User: The target is the molybdopterin synthase sulfur carrier subunit from Thermocladium, and the binder is a nanobody.

Target sequence: MRIKVWFLATLFNLAGDLWINMAVPDGATINDLLQAISNIKPAVIHAVMDGERLKRDYIITVNGRDIAFLSGSMTVLREGDEVAIFPSLILS

Starting nanobody: QVQLVESGGGSVQAGGSLRLSCAASGRTYSITAVAWFRQAPGKERENVAVIEWSSGNAYYAESVKGRFTISRDNAKNTVYLQMNSLKPEDTAVYYCAAYEFERDGRGLKHTNDYWGQGTQVTVSS

Predicted structure:
């Protein structure tokens, strides 16, 4: 399935892309997506993750909803979902 | 809706400067960010710079950092890309794009995007 991923604010600098389309297996989770991103944009993952945990200064949304209000890293993705990754400070 | 019109492209010698403009009209209050992209013949489109509409915070691709400056004039609803120390590899069609995101608490949802027609920049050695 195809997922659109946005790299906002300072993450644009690390990713080299404002957004990309990614192919992931059907039934993939946010954790699976983050692993796929680390294969092509490891600097992004290094910046936002501490081990398997998202750093507190960053937010991940699926179709505009913070994954903290979903199933966190176990949130299941659907075809055509848009995932945004950004520092929380852009909301202030 | 939002309409974007680029201008300011042209030909310069290496080491020269150009300033591109991206004039936005229509429902400009809904814009969250504006980005400049470029595409050279036979190459993939690449992001160049991004500016947050409200804050004016700017971000740059590594290949242009220190040479290009993105800025905004709120009164004119216009975003600029000042390109200094131009190199032949900067030759491309430059596009501006505007993005709408809806904010809801800690949520940020992409709802729309708009593109200009592009403006040619040519840098000769």
């Amino acid at each position: 399935m195809r997922i659109k991923v946005w790299f906002l604010a300072t993450l644009f600098n690390l990713a080299g892309d404002l957004w990309i389309n990614m192919a992931v297996p059907d039934g993939a989770t946010i954790n699976d997506l983050l692993q796929a991103i680390s294969n092509i944009k490891p600097a992004v993952i290094h910046a936002v993750m501490d081990g398997e945990r998202l750093k507190r200064d960053y937010i991940i949304t699926v179709n505009g909803r913070d994954i903290a209000f979903l199933s966190g890293s176990m949130t299941v993705l659907r075809e055509g979902d848009e995932v945004a990754i950004f520092p929380s400070l852009i909301l202030s | 809706q939002v309409q974007l019109v680029e201008s300011g492209g042209g030909s310069v010698q290496a080491g020269g400067s150009l300033r591109l403009s991206c004039a936005a009209s229509g429902r400009t209050y809904s814009i969250t960010a504006v980005a400049w992209f470029r595409q050279a013949p036979g190459k993939e489109r690449e992001n160049v710079a991004v500016i947050e509409w409200s804050s004016g915070n700017a971000y740059y691709a590594e290949s242009v950092k220190g040479r290009f400056t993105i800025s905004r004039d709120n009164a004119k609803n216009t975003v600029y890309l000042q390109m200094n120390s131009l190199k032949p590899e900067d030759t491309a069609v430059y596009y501006c794009a505007a993005y709408e995101f809806e904010r809801d608490g800690r949520g940020l949802k992409h709802t729309n995007d708009y593109w200009g027609q592009g403006t040619q920049v040519t840098v000769s050695s």

How does the starting design sit on the target?

Model: All structures and binding effects here are computed estimates, which only experiments could confirm. Numbering is sequential along each chain, not by an antibody scheme.

The nanobody's CDR2 and nearby framework, including N47, V50 and Y59, cover the target's helical F12 and N13 and loop residue L18. CDR3 lies across the target's strands at W6, T61 and F86, reaching the acidic D66 and E82. Each mutant is compared with the working design, initially this one, and replaces it only if predicted to be better.

User: In CDR3, R106 lies against target I59 and D66, forming a salt bridge with D66. What does R106->K do?

Model: It is predicted to be deleterious. Lysine only grazes target I59, D66 and L91, and the salt bridge disappears. Positive charge alone seems insufficient without arginine's broad hydrogen-bonding tip.

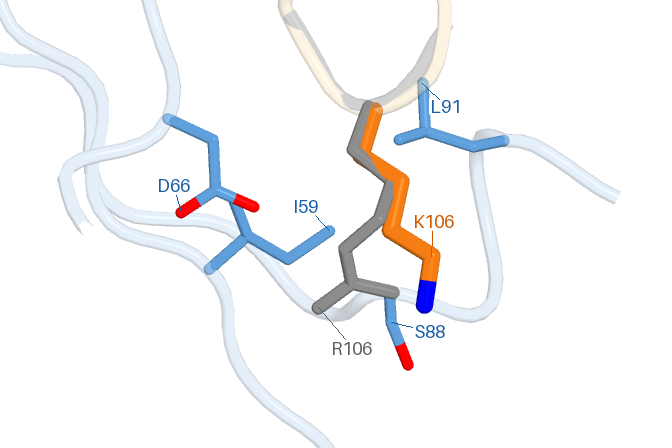
R106->K near target I59 and D66, with the old side chain gray, the new one orange and target residues blue. Only one of the repeated predictions is pictured each time, with dashes for its possible hydrogen bonds; the text goes by what most predictions agree on, which may be fewer bonds.

User: H110, also in CDR3, contacts target W6 and E82 and hydrogen-bonds to E82. How about H110->Y?

Model: This mutant is less likely to bind, by the model. Tyrosine keeps both neighbors but loses the hydrogen bond, perhaps because its hydroxyl sits farther out than histidine's ring nitrogens.

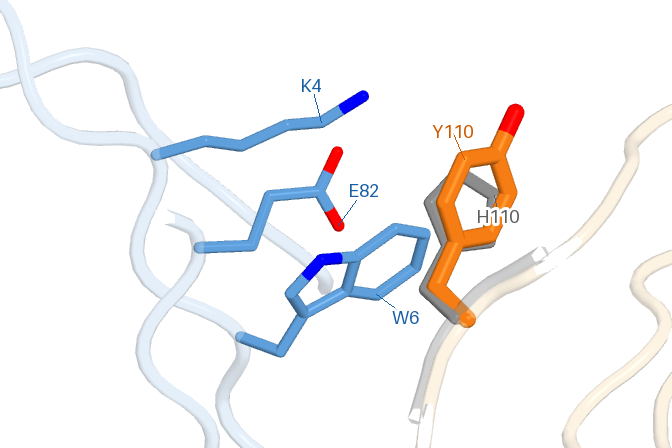
H110->Y beside target K4, W6 and E82.

User: What about R106->N, at the salt bridge to target D66?

Model: The prediction is neutral, so arginine stays. Asparagine rests against target I59, D66 and L91 and hydrogen-bonds to D66. A well-placed polar contact can apparently stand in for the charge.

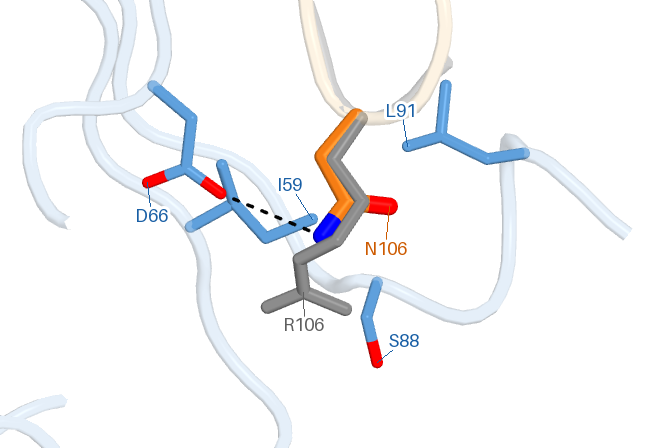
R106->N among target I59, D66 and L91.

User: CDR2's E52 only brushes target A9 and I90. And E52->H?

Model: The model rates it deleterious. Histidine settles against target A9 and hydrogen-bonds to its backbone, so the visible contacts don't explain the loss.

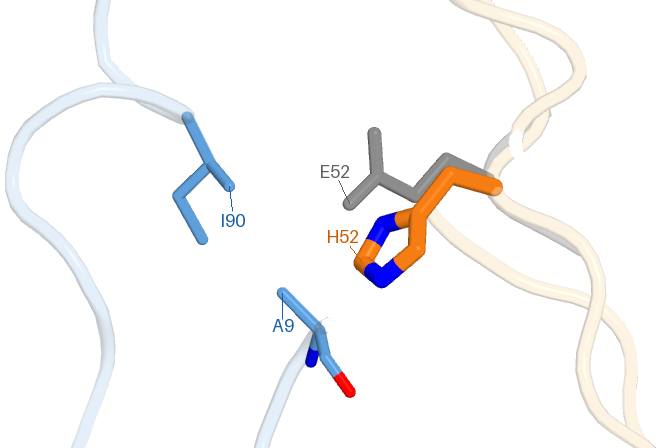
E52->H near target A9 and I90.

User: CDR3's R103 leans on target L91 and hydrogen-bonds to its backbone. What if R103->L accompanies R106->K at the D66 salt bridge?

Model: Binding becomes less likely, by the model. L103 still touches target L91 but has no side-chain donor. K106 meets target F69 and trades the salt bridge for a backbone-to-backbone bond with D66. Since R106->K was unfavorable alone, the leucine's share is unclear.

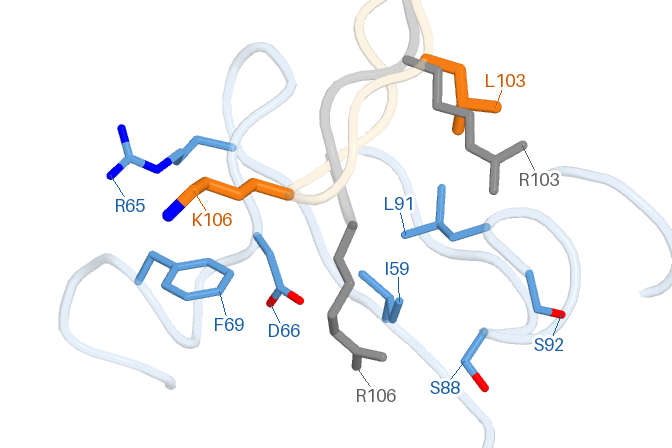
R103->L and R106->K, with target D66, F69 and L91.

User: Take R103->V at the target L91 contact, with K109->S, where CDR3's lysine lies along target N63 and G64.

Model: Together they are predicted to be deleterious. V103 keeps target L91 without the hydrogen bond, and S109 hardly reaches the N63 loop. Binder L108 gains contact with L91, but shortening both side chains may cost more than that returns.

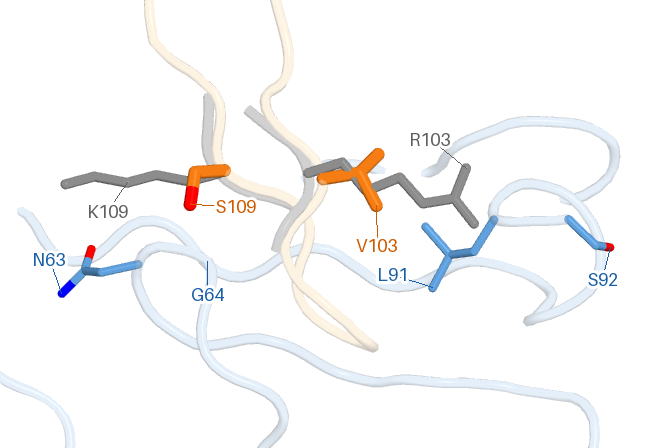
R103->V and K109->S, with target N63, G64 and L91.

User: R106 and H110 engage target D66 and E82, respectively. What happens with R106->S and H110->G?

Model: The pair is predicted to be strongly deleterious. The model finds no reliable placement for the nanobody, so new contacts can't be read. Removing both partners of those acidic residues plausibly leaves CDR3 unanchored.

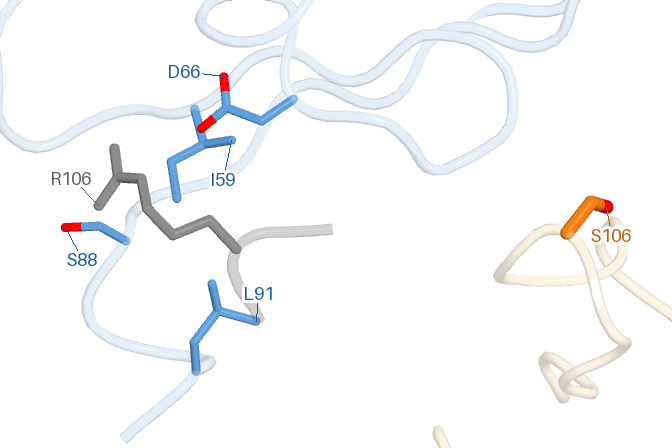
R106->S near target I59 and D66, with the mutant laid onto the earlier design's pose.

User: CDR2's Y59 covers target A9, T10, F12 and N13, while CDR3's F101 sits on target W6 and L8. How do Y59->R and F101->W fare?

Model: By the model, this mutant is less likely to bind. R59 touches target F12 and G16 and hydrogen-bonds to N13, but leaves A9 and T10. W101 adds target A84, and binder R106 shifts toward target F69. Losing the tyrosine's broad coverage may matter, though neither edit is isolated.

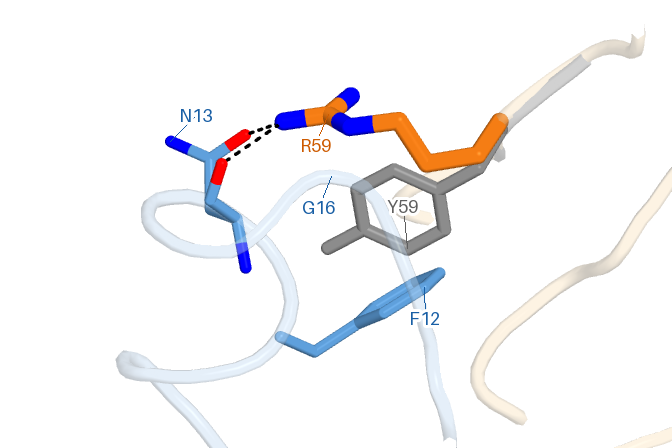
Y59->R beside target F12, N13 and G16, with the old binder laid onto the new pose.

User: CDR1's A33 has no consistent target contact. Suppose A33->Y joins H110->Y, at the histidine between target W6 and E82.

Model: The combination is predicted to be neutral and isn't kept. Y33 reaches target L8, while Y110 again lacks the E82 bond. Because H110->Y alone was unfavorable, the added hydrophobic contact from position 33 probably compensates.

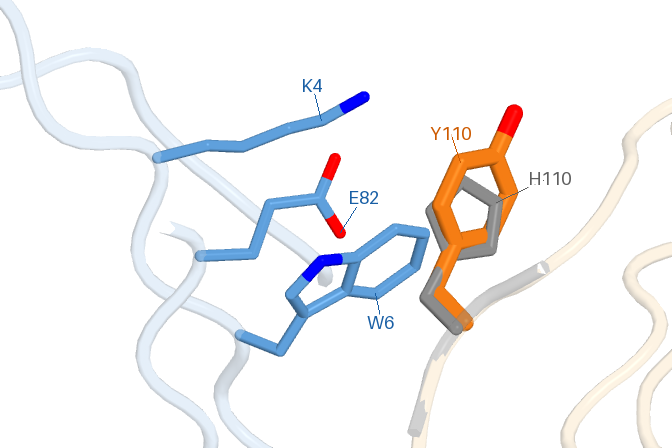
H110->Y with target K4, W6 and E82.

User: CDR2's V50 nestles against target F12 and L18. What of V50->I, with R106->Y at the D66 salt bridge?

Model: A deleterious effect is predicted. I50 keeps the same partners. Y106 moves to target R65 and F69, holding D66 only backbone to backbone. The lost side-chain bond is a likely cause, although isoleucine may contribute.

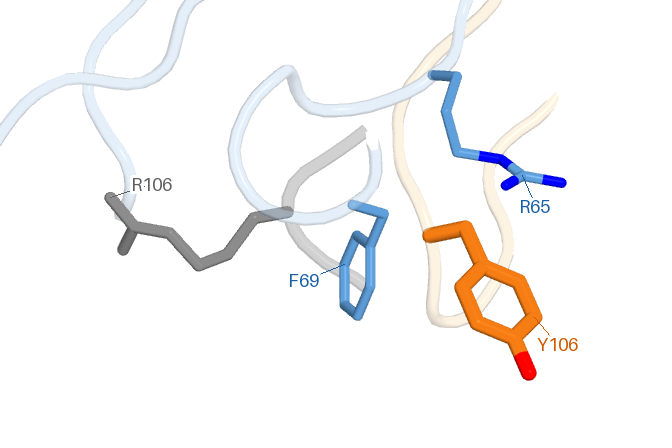
R106->Y near target R65 and F69, with the old binder laid onto the new pose.

User: Neither CDR2's S55 nor CDR3's D104 steadily touches the target. What about S55->G with D104->L?

Model: This pair is predicted to be beneficial, and both edits enter the working design. G55 stays clear, while L104 rests on target G64. Binder L108 gains target I90 and L91, and R106 lies less closely against D66 but keeps its salt bridge. Leucine may suit the exposed backbone at G64 better than a charged aspartate, though the credit can't be divided.

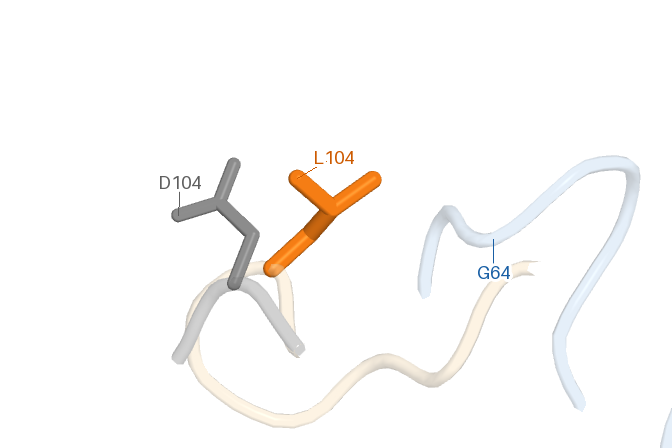
D104->L beside target G64.

User: CDR3's Y99 contacts target W6 and L18. How does Y99->V compare?

Model: It is more likely to bind, by the model, and is carried forward. Valine retains target W6 and gives up L18, while framework residues F37 and W115 now meet target W19. Removing the bulky ring may let those aromatic surfaces close together.

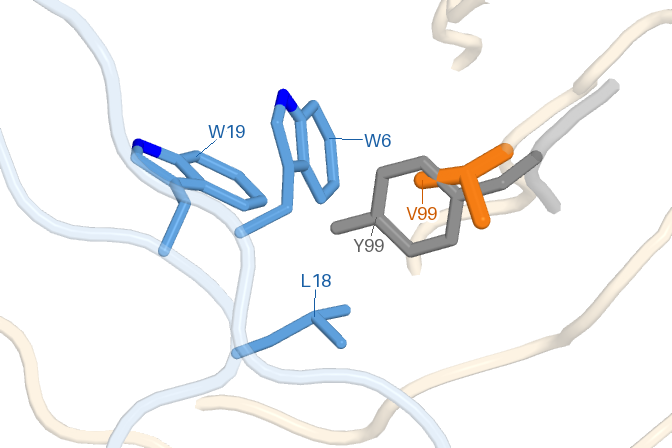
Y99->V with target W6, L18 and W19.

User: And A33->L, where the alanine has no steady target partner?

Model: The edit is predicted to be beneficial and joins the working design. Leucine reaches target L18, probably restoring hydrophobic cover that Y99 used to provide.

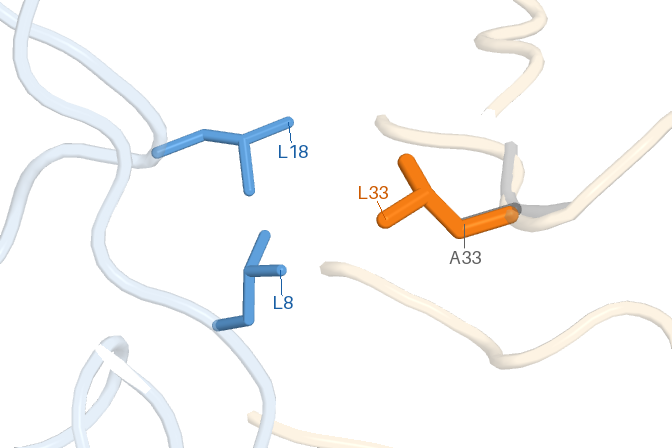
A33->L near target L8 and L18.

User: Y59 spans target A9, T10, F12 and N13. R106 now touches target I59 and L91 while bridging to D66. What do Y59->L and R106->L do?

Model: The mutant is far less likely to bind, by the model. L59 loses target T10, and L106 only skims I59, D66 and F86. Leucine cannot bond to a carboxylate and covers less helix than tyrosine, so either edit could contribute.

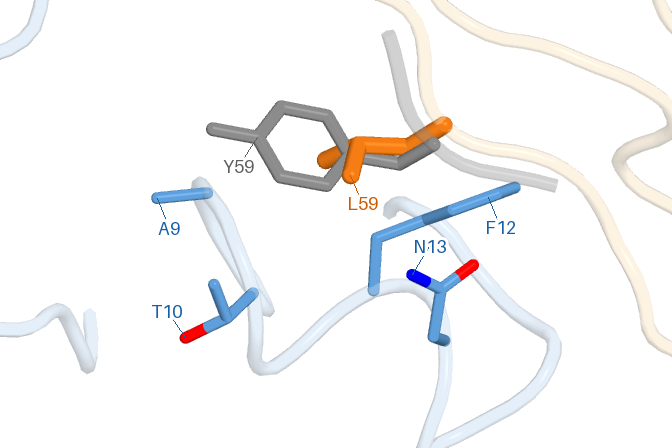
Y59->L against target A9, T10, F12 and N13.

User: CDR3's G107 lightly touches target T61, G64 and F86. How about G107->L?

Model: It is predicted to be strongly deleterious. Leucine contacts target R65, binder L104 leaves G64, and R103 gains a hydrogen bond to the target's I90 backbone. The loop seems to rearrange, suggesting it needs glycine's small size or backbone freedom.

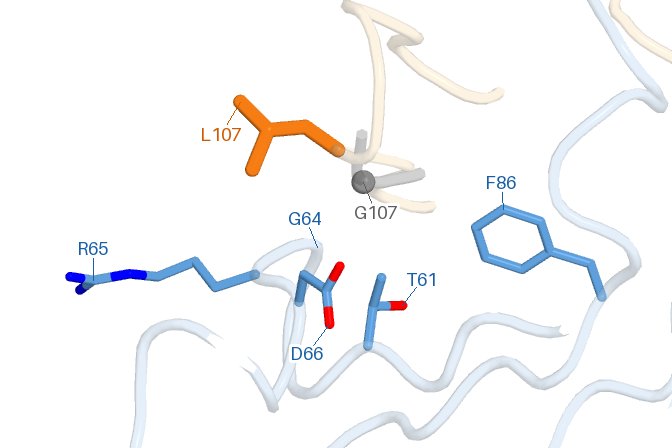
G107->L among target T61, G64, R65 and F86.

User: What does H110->R do, given histidine's contact with target W6 and bond to E82?

Model: Binding is much less likely, by the model. Arginine keeps target W6 and forms a salt bridge with E82, but no longer sits snugly against it. Histidine's compact fit may count for more than charge.

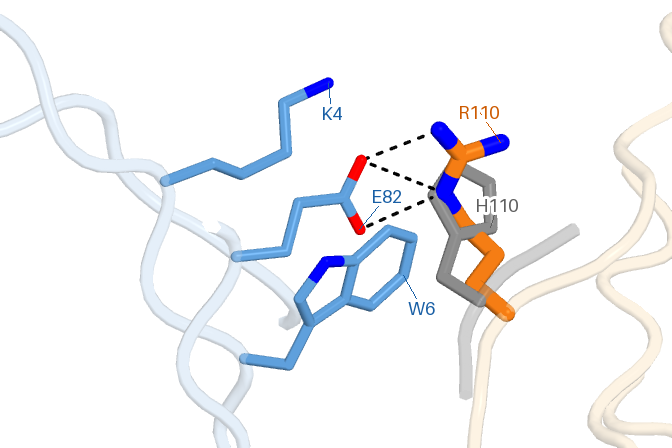
H110->R beside target K4, W6 and E82.

User: CDR3's L108 lies on target F86 and L91, and its backbone hydrogen-bonds to T61. What about L108->Q?

Model: The predicted effect is strongly deleterious. Glutamine still touches target F86 and L91, but the T61 bond goes, and binder R103 and R106 stop packing against L91. A polar amide in this hydrophobic patch probably unsettles the surrounding loop.

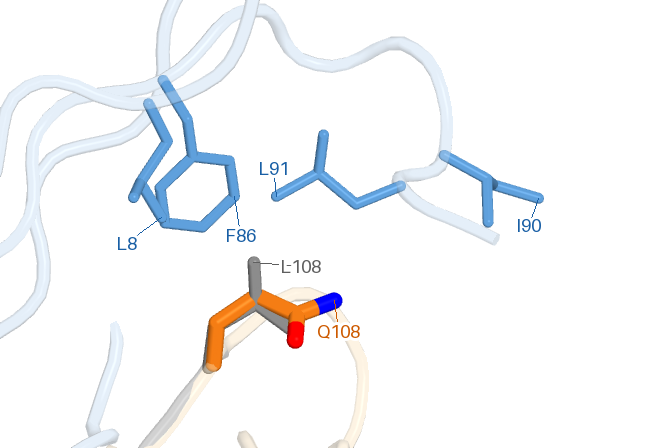
L108->Q among target L8, F86, I90 and L91.

User: And H110->Q, replacing the ring that meets target W6 and E82?

Model: The model makes this mutant far less likely to bind. Glutamine touches target W6 but loses E82 entirely. Its flexible amide apparently can't reproduce the placement of histidine's ring.

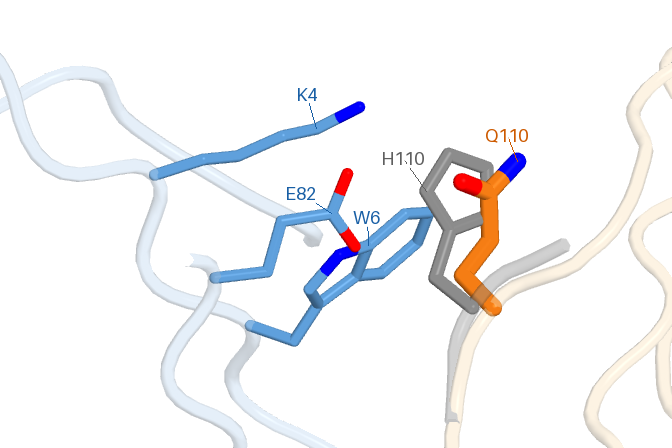
H110->Q with target K4, W6 and E82.

User: Which design is best overall?

Model: The one carrying A33->L, S55->G, Y99->V and D104->L. By the model, it is far more likely to bind than the start, and its interface is confidently predicted. It also shows a salt bridge from binder D113 to target K4.

Final nanobody: QVQLVESGGGSVQAGGSLRLSCAASGRTYSITLVAWFRQAPGKERENVAVIEWSGGNAYYAESVKGRFTISRDNAKNTVYLQMNSLKPEDTAVYYCAAVEFERLGRGLKHTNDYWGQGTQVTVSS

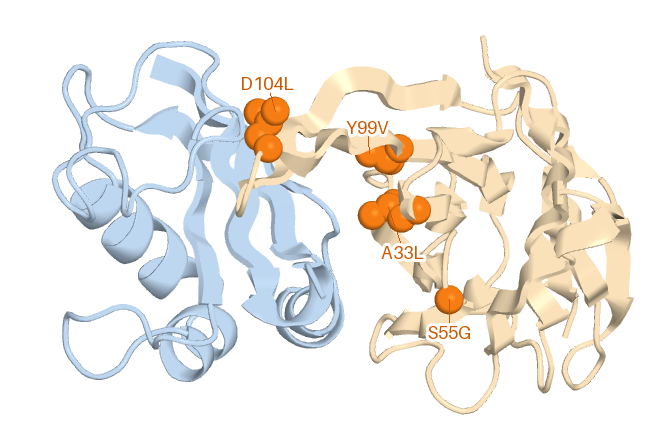
The final complex, with the target pale blue, the binder pale orange and side chains that differ from the start as orange spheres.

User: What does this target want from a binder?

Model: The predictions favor well-fitted hydrophobic contacts held by precise polar bonds. In CDR3, they favor glycine at 107, leucine at 108 against target F86 and L91, and histidine at 110 between target W6 and E82. Position 106 suits a side chain that bonds to target D66: arginine, or asparagine in the starting background.

They also favor leucine at 33 over target L18 and a smaller valine at 99, which seems to let the framework reach target W19. L104 on target G64 is favored alongside G55. Binder V50, Y59, F101, R103 and K109 look worth keeping, though they were changed only in pairs.

The predictions argue against bulk at 107, a polar amide at 108, histidine at 52, lysine at 106, and tyrosine, arginine or glutamine at 110. A new hydrogen bond or salt bridge does not by itself improve predicted binding.